Side-chain substitutions in a minibinder against a staphylococcal eL8-family protein

The surface that the binder covers is largely helical, with nonpolar side chains lying among polar and charged ones. It belongs to a ribosomal protein eL8/eL30/eS12/Gadd45 domain-containing protein from Staphylococcus, and the sequence shown may be one domain of it. All structures and effects described here are predicted, and none has been measured.

Target sequence: MNQQQILNFLGLAMRAGKVKTGESVILAELKKHRLKLVLIASDASDNTKNNLINKCHSYQTPYRIISHRDDLGDALGKSARVNIGITDQGFAKKLMSMIDE

Starting minibinder, 89 residues: SKEERQAEEIFNMIKDLPVDDLKAVLAFFEEILEAAESELSEEAAREFEEQVSRHYAPLFRSARNNPEARRELKKLIERVERLIREKEA

Folding the sequences together gives this model.
Amino acid sequence: MNQQQILNFLGLAMRAGKVKTGESVILAELKKHRLKLVLIASDASDNTKNNLINKCHSYQTPYRIISHRDDLGDALGKSARVNIGITDQGFAKKLMSMIDE
Amino acid sequence: SKEERQAEEIFNMIKDLPVDDLKAVLAFFEEILEAAESELSEEAAREFEEQVSRHYAPLFRSARNNPEARRELKKLIERVERLIREKEA
Repeated sequence: MNQQQILNFLGLAMRAGKVKTGESVILAELKKHRLKLVLIASDASDNTKNNLINKCHSYQTPYRIISHRDDLGDALGKSARVNIGITDQGFAKKLMSMIDE
Repeated sequence: SKEERQAEEIFNMIKDLPVDDLKAVLAFFEEILEAAESELSEEAAREFEEQVSRHYAPLFRSARNNPEARRELKKLIERVERLIREKEA
């Protein structure tokens, strides 16, 4: 699946109210096991990526590294985003399928 | 057509979602169609475009300005409604 289609679908998830973003929000939602998938921008610093990956492991939450921060932000109608949380299993499963294809 | 291709791509992305997720997506497309069929001022239309994101502002603009695009959005909505009914049967 090409990245444009993935970003378009992420925008639908946002409009459906199934997306969280912001480092403190993502961490809080991870601790409550409310995130079904975490997306991490490929251009995030190594420290940022490793910290997020470690948190995802700690809370048994799948993650994927995709795209760039500006493209992720644009998909949500927001400024640049390095982390995005998906709160819905249906959207999360479809996103992972599209990314892994 | 471009509009037909776009509608088909959208449907293929969403068709396997659970019913509750499909209903949320349907509500969004209905919002776009309603705004496109409204006689919004240019200022109100621009505000709506900011709401729906960069990826879906073109769908709104096309549906607002192009009868074929509006028809394809209506067809997409009907197709999603039918899918929901089938999944609930």

In the starting model, binder helix 1 and the following loop lie near target F9 and G90, helix 2 crosses target L12, R15 and F91, and helix 4 meets target N8 and D74. Each variant is made from, and compared with, the best design so far, called the parent sequence. Substitutions are always in the binder, and target residues are identified as such.

The first variant carries E31Q in helix 2, where the glutamate forms a salt bridge with target R15. Its predicted effect on binding is a probable wash, and the parent sequence stays. Q31 hydrogen-bonds to the same arginine, which suggests that a neutral partner serves about as well as a charged one.

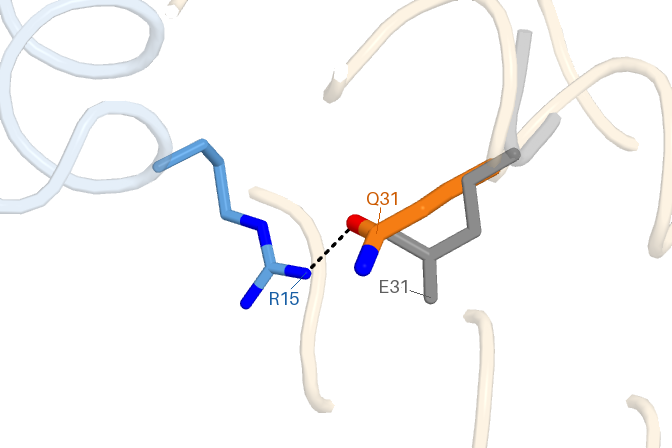
E31Q beside target R15, with the old side chain in gray, the new one in orange and the target's residues in blue. These views use one predicted model apiece and draw its polar contacts as dashes; the discussion ignores those that don't recur across predictions.

D21N, also in helix 2, replaces an aspartate that rests against target F91 and lies close to target D88. The change increases predicted affinity and enters the parent sequence. N21 hydrogen-bonds to target D88 and touches target G90 and F91. Elsewhere, binder L17 shifts from target F91 to K94, and binder A24 leaves target A16. The gain plausibly comes from turning repulsion between carboxylates into a hydrogen bond, with almost no change in size.

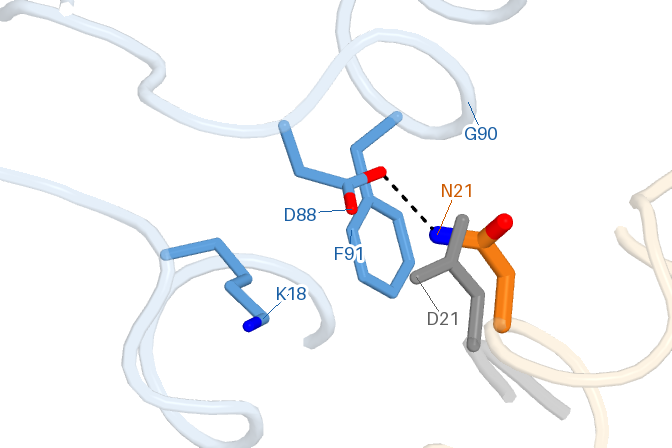
D21N with target K18, D88, G90 and F91.

N21R+E31D alters both the asparagine bonded to target D88 and the glutamate paired with target R15. The pair is predicted to make a far looser binder than the parent sequence, and no reliable bound arrangement emerges. Arginine may be too large for the site, or aspartate too short for the salt bridge, but the effects cannot be separated.

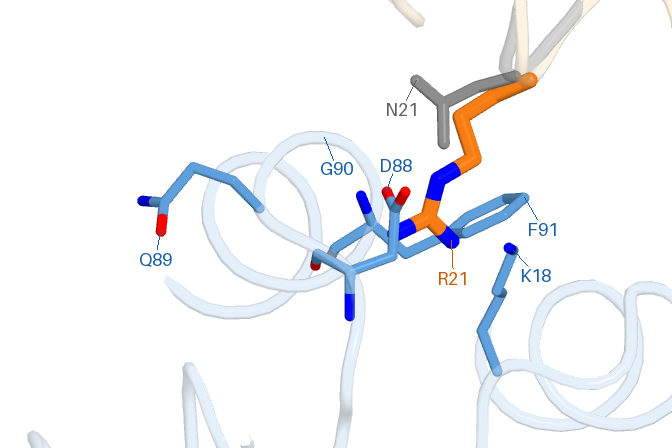
N21R, superimposed on the parent's pose, with target K18, D88, Q89, G90 and F91.

L17D falls in the loop after helix 1, where leucine lies against target F9 and K94. Computed affinity after this substitution is greatly reduced, and the binder cannot be placed with confidence. A carboxylate is costly to remove from water and probably cannot replace leucine against an aromatic ring, even with a lysine nearby.

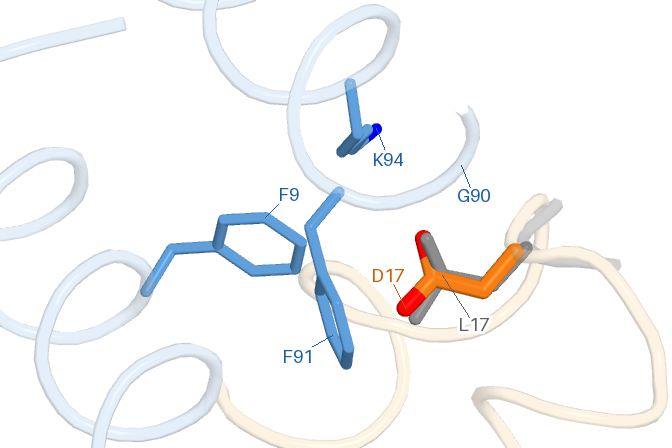
L17D, superimposed on the parent's pose, with target F9, G90, F91 and K94.

F29Q+E31I replaces a phenylalanine touching target L12 and the glutamate that pairs with target R15. In silico, the combination should lower affinity sharply, and it yields no dependable model of the complex. Since position 31 tolerates losing its charge in E31Q, suspicion falls on the loss of nonpolar bulk at position 29, although isoleucine may also contribute.

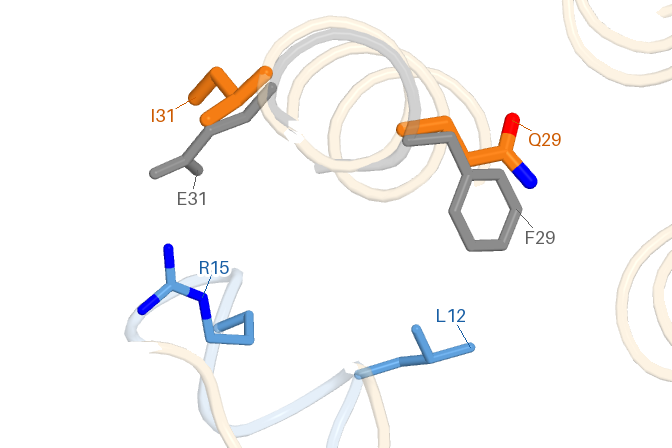
F29Q+E31I, superimposed on the parent's pose, with target L12 and R15.

P18T+N21Y changes two residues that contact target G90, the asparagine also engaging target D88 and F91. The prediction is a severe impairment, with the binding geometry left unresolved. Tyrosine could crowd the space that asparagine fills, and losing proline could loosen the loop; either might account for the result.

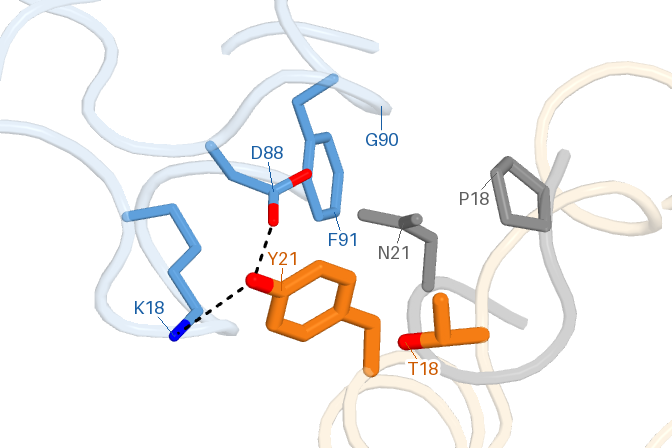
P18T+N21Y with target K18, D88, G90 and F91.

D16Q exchanges a loop aspartate that lies against target K94 and forms a salt bridge with it. This change decreases modelled affinity and is not kept. Q16 makes no lasting contact with the target, binder N21 loses target G90, and binder L17 regains target F91. Unlike the salt bridge at position 31, this one appears to contribute to binding.

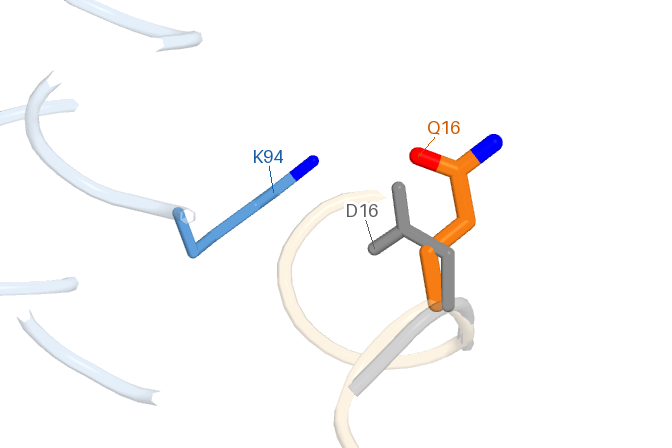
D16Q with target K94.

E31R+Q51D involves two partners of target R15: E31 through its salt bridge, and Q51, in helix 3, through a backbone hydrogen bond. The variant is expected to bind neither more tightly nor more loosely, so the parent sequence stands. R31 has no steady contact, D51 keeps the backbone bond and adds a salt bridge to target R15, and binder V25 loses target L12. The new ion pair may replace the old, or neither may matter much.

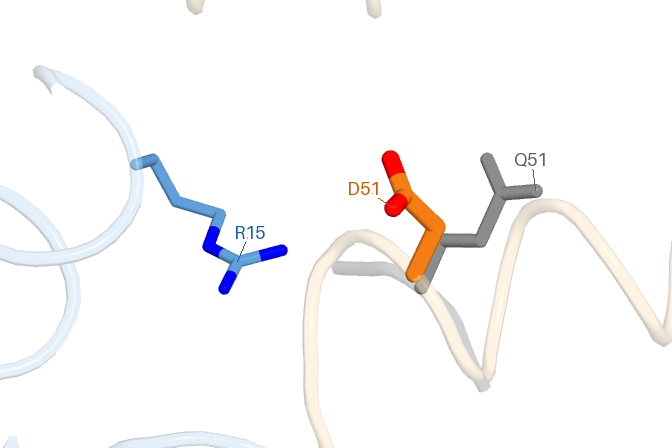
Q51D with target R15.

F28E replaces a helix 2 ring that lies across target L12 and R15. Predicted affinity afterward is much reduced, and no trustworthy placement of the binder is found. Although glutamate could in principle pair with the arginine, the site seems to need a broad nonpolar surface over the leucine.

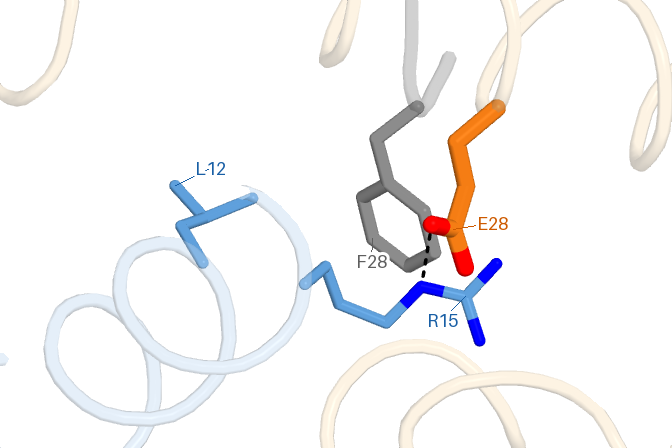
F28E with target L12 and R15.

R54M, in helix 4, replaces an arginine that both leans on target D74 and forms a salt bridge with it. By computation, it should not appreciably alter affinity, and the parent sequence keeps arginine. Methionine preserves the packing without the charge, suggesting that this ion pair brings little net benefit.

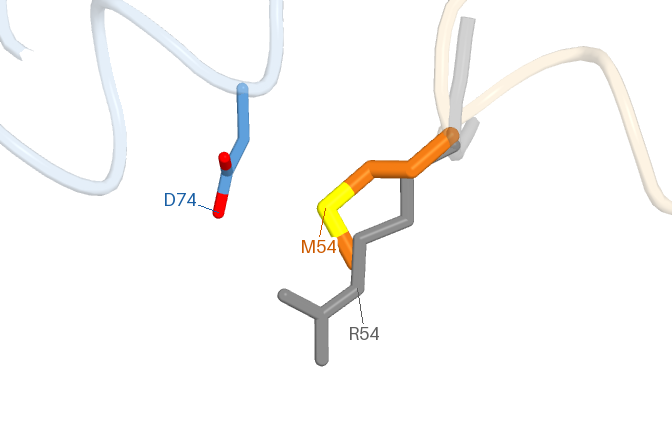
R54M with target D74.

V52L+H55F alters a loop valine with no stable target contact and a helix 4 histidine that hydrogen-bonds to target Q4 and N8 while touching target N8 and A75. The modelled result is a probable improvement, and both substitutions join the parent sequence. L52 only grazes target R15, while F55 rests on target N8 without the former hydrogen bonds. Added nonpolar surface may outweigh polar bonds that compete with water, though neither substitution can be credited alone.

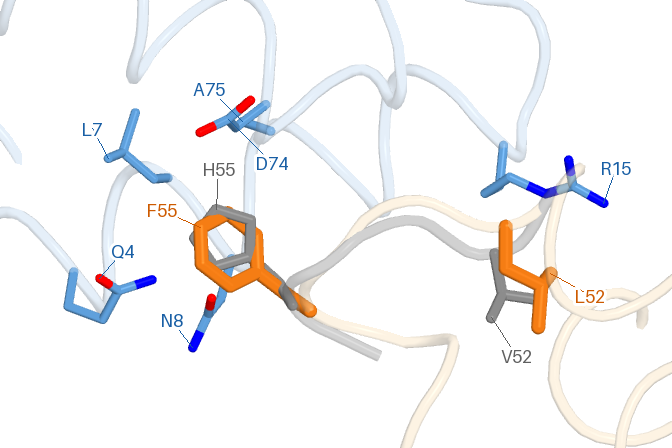
V52L+H55F with target Q4, L7, N8, R15, D74 and A75.

P18Y+F29I replaces the proline on target G90 and the phenylalanine on target L12. Together the changes greatly decrease predicted affinity. Y18 still meets target G90, but I29 has no sustained target contact. Binder D16 and L17 both lose target K94, breaking the salt bridge, and L17 picks up target F91. A displaced loop and poorer coverage of target L12 are both plausible causes.

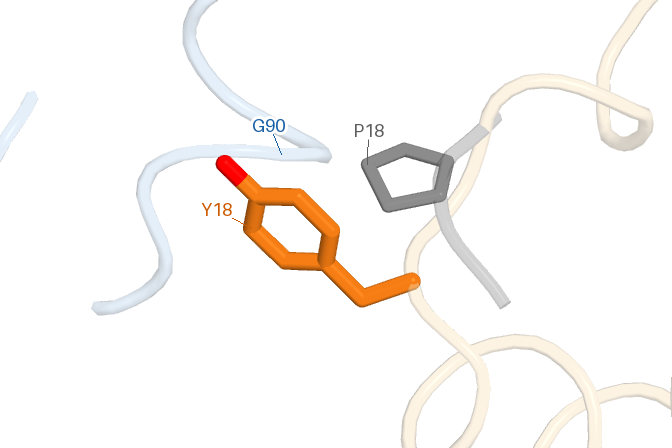
P18Y with target G90.

Q6V+N66D changes a helix 1 residue and a loop residue, neither in steady contact with the target. The pair is predicted to make a tighter binder and is carried forward. The new residues also stay clear of the target, so contacts do not explain the gain; an effect on the binder's own fold or charge is possible.

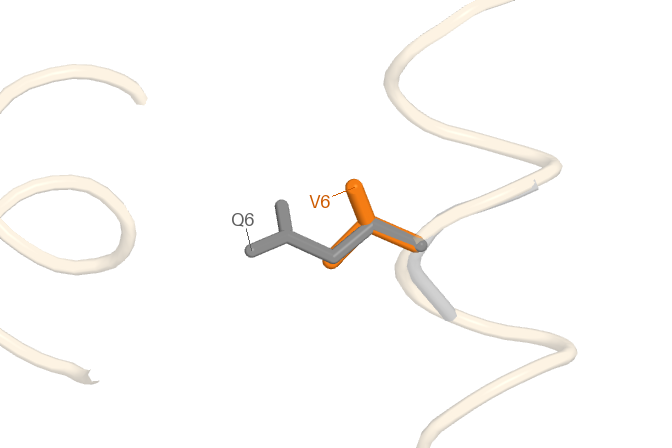
Q6V, with no target residue near enough to be drawn.

P58N replaces a helix 4 proline that has no persistent contact with the target. Computed affinity is greatly improved, and the variant becomes the parent sequence. N58 does not engage the target either, yet binder A24 now meets target A16, L52 settles against target R15, and S53 reaches target D74. Proline lacks a backbone amide hydrogen and constrains a helix, so its removal may let the neighbouring segment seat better.

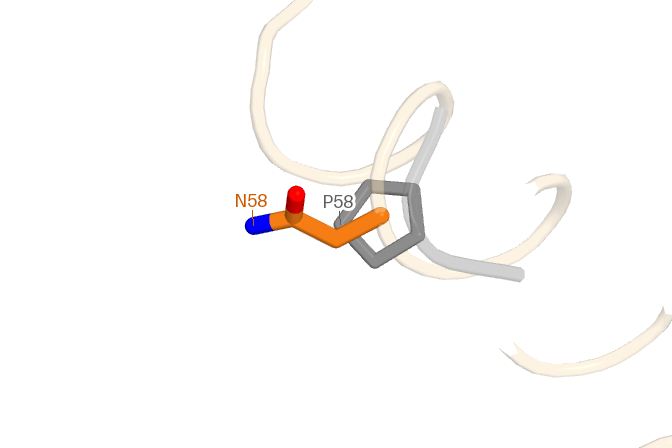
P58N, with no target residue near enough to be drawn.

Q51I replaces a glutamine that now only brushes target R15, L76 and G77. In silico, it should leave affinity about where it is, and it is not adopted. I51 lies against target R15, while binder E31 loses its salt bridge to that residue. The effects may cancel, or both may be small.

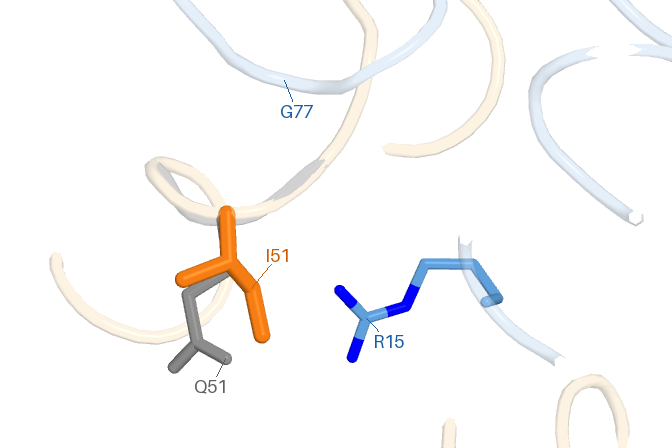
Q51I with target R15 and G77.

M13L, in helix 1, replaces a methionine resting on target N8 and F9. The prediction is a probable wash, and methionine is retained. Leucine contacts target Q5 instead, which suggests some latitude in where a nonpolar side chain sits along this helix of the target.

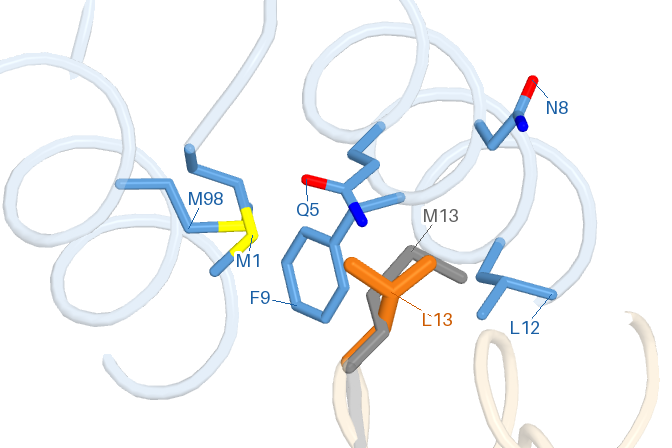
M13L with target M1, Q5, N8, F9, L12 and M98.

N21E+A24K changes the asparagine bonded to target D88 and an alanine touching target A16. The pair decreases modelled affinity by a wide margin. E21 contacts target D88 and F91, and K24 contacts target A16 and K18, so each new charge lies beside one of the same sign. Binder R54 also loses a backbone hydrogen bond to target D74, and Y56 loses target G11. Repulsion at either site, or both, is the likely cause.

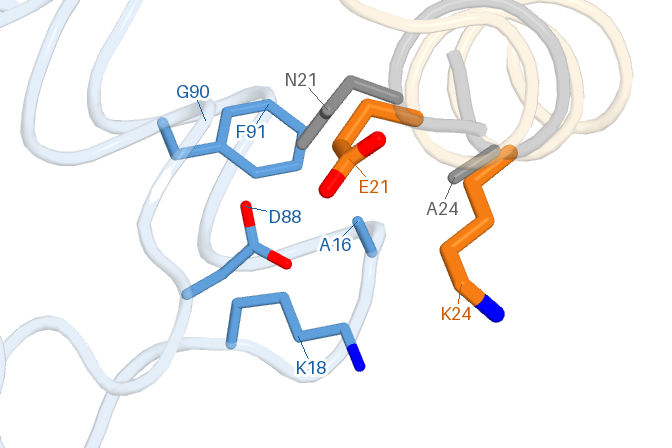
N21E+A24K with target A16, K18, D88, G90 and F91.

N21T+Y56F alters the same asparagine and a helix 4 tyrosine that covers target N8, G11 and L12 and hydrogen-bonds to the backbone of target N8. The variant is expected to be a much looser binder than the parent sequence, and its bound position is uncertain. Phenylalanine lacks the hydroxyl for that bond, and threonine may not reach target D88, but the share of each is unknown.

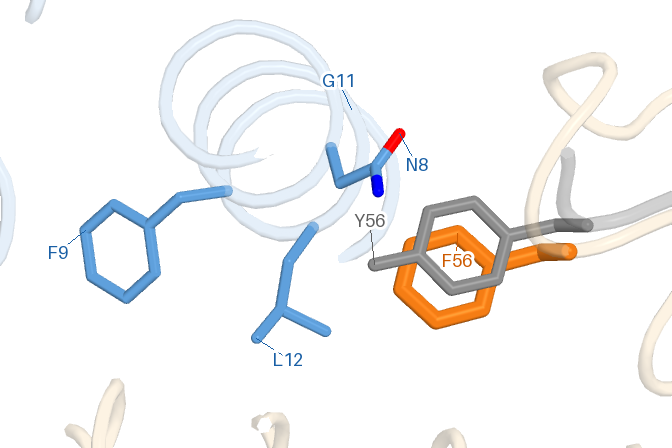
Y56F with target N8, F9, G11 and L12.

E9K+F28L changes a helix 1 glutamate with no regular target contact and the ring spanning target L12 and R15. Predicted affinity is sharply reduced. K9 just reaches target Q5, and L28 keeps target R15 but loses target L12. Binder A24 parts from target A16, while S53 packing and the R54 backbone bond at target D74 disappear. A need for the ring would agree with F28E, although E9K may share the blame.

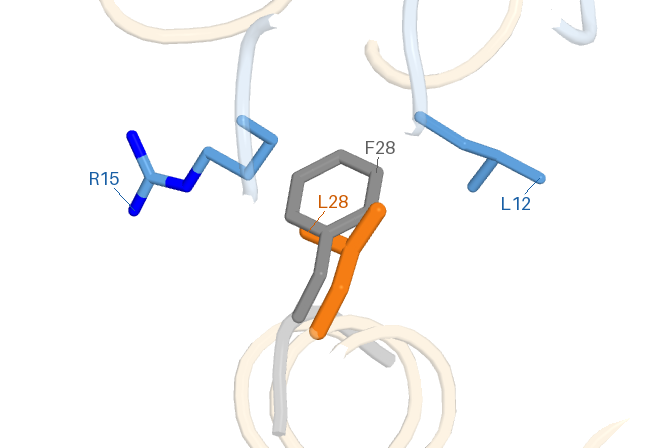
F28L with target L12 and R15.

The best design overall is Q6V+D21N+V52L+H55F+P58N+N66D. It is predicted to bind far better than the starting design, and its interface is modelled with confidence.

Final sequence: SKEERVAEEIFNMIKDLPVDNLKAVLAFFEEILEAAESELSEEAAREFEEQLSRFYANLFRSARNDPEARRELKKLIERVERLIREKEA

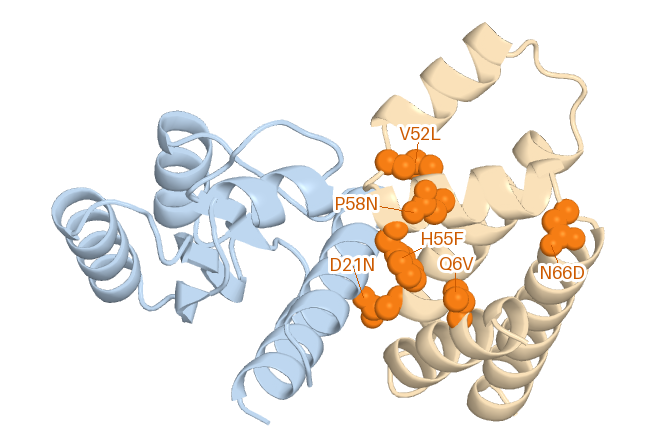
The final complex, with the target in pale blue, the binder in pale orange and the side chains that differ from the start as orange spheres.

The predictions favor a binder that covers target F9, L12 and F91 with nonpolar side chains, here L17, V25, F28, F29 and Y56. The evidence is most direct for L17 and F28, where an acidic replacement alone is very damaging. Keeping P18, F29 and the Y56 hydroxyl also looks prudent, although each is changed only alongside another residue. Around this core, the models prefer a small neutral hydrogen-bond donor at binder position 21, facing target D88, and an acid at position 16, facing target K94. The salt bridges from binder positions 31 and 54 appear dispensable, and position 13 accepts methionine or leucine.

Near target R15 and N8, the predictions favor binder L52 and F55 taken together. Residues without target contacts matter too, with asparagine strongly preferred to proline at position 58, and V6 with D66 helping as a pair. The models argue against placing charge on the nonpolar patch, shrinking the rings over target L12, and setting like charges beside target D88 or K18.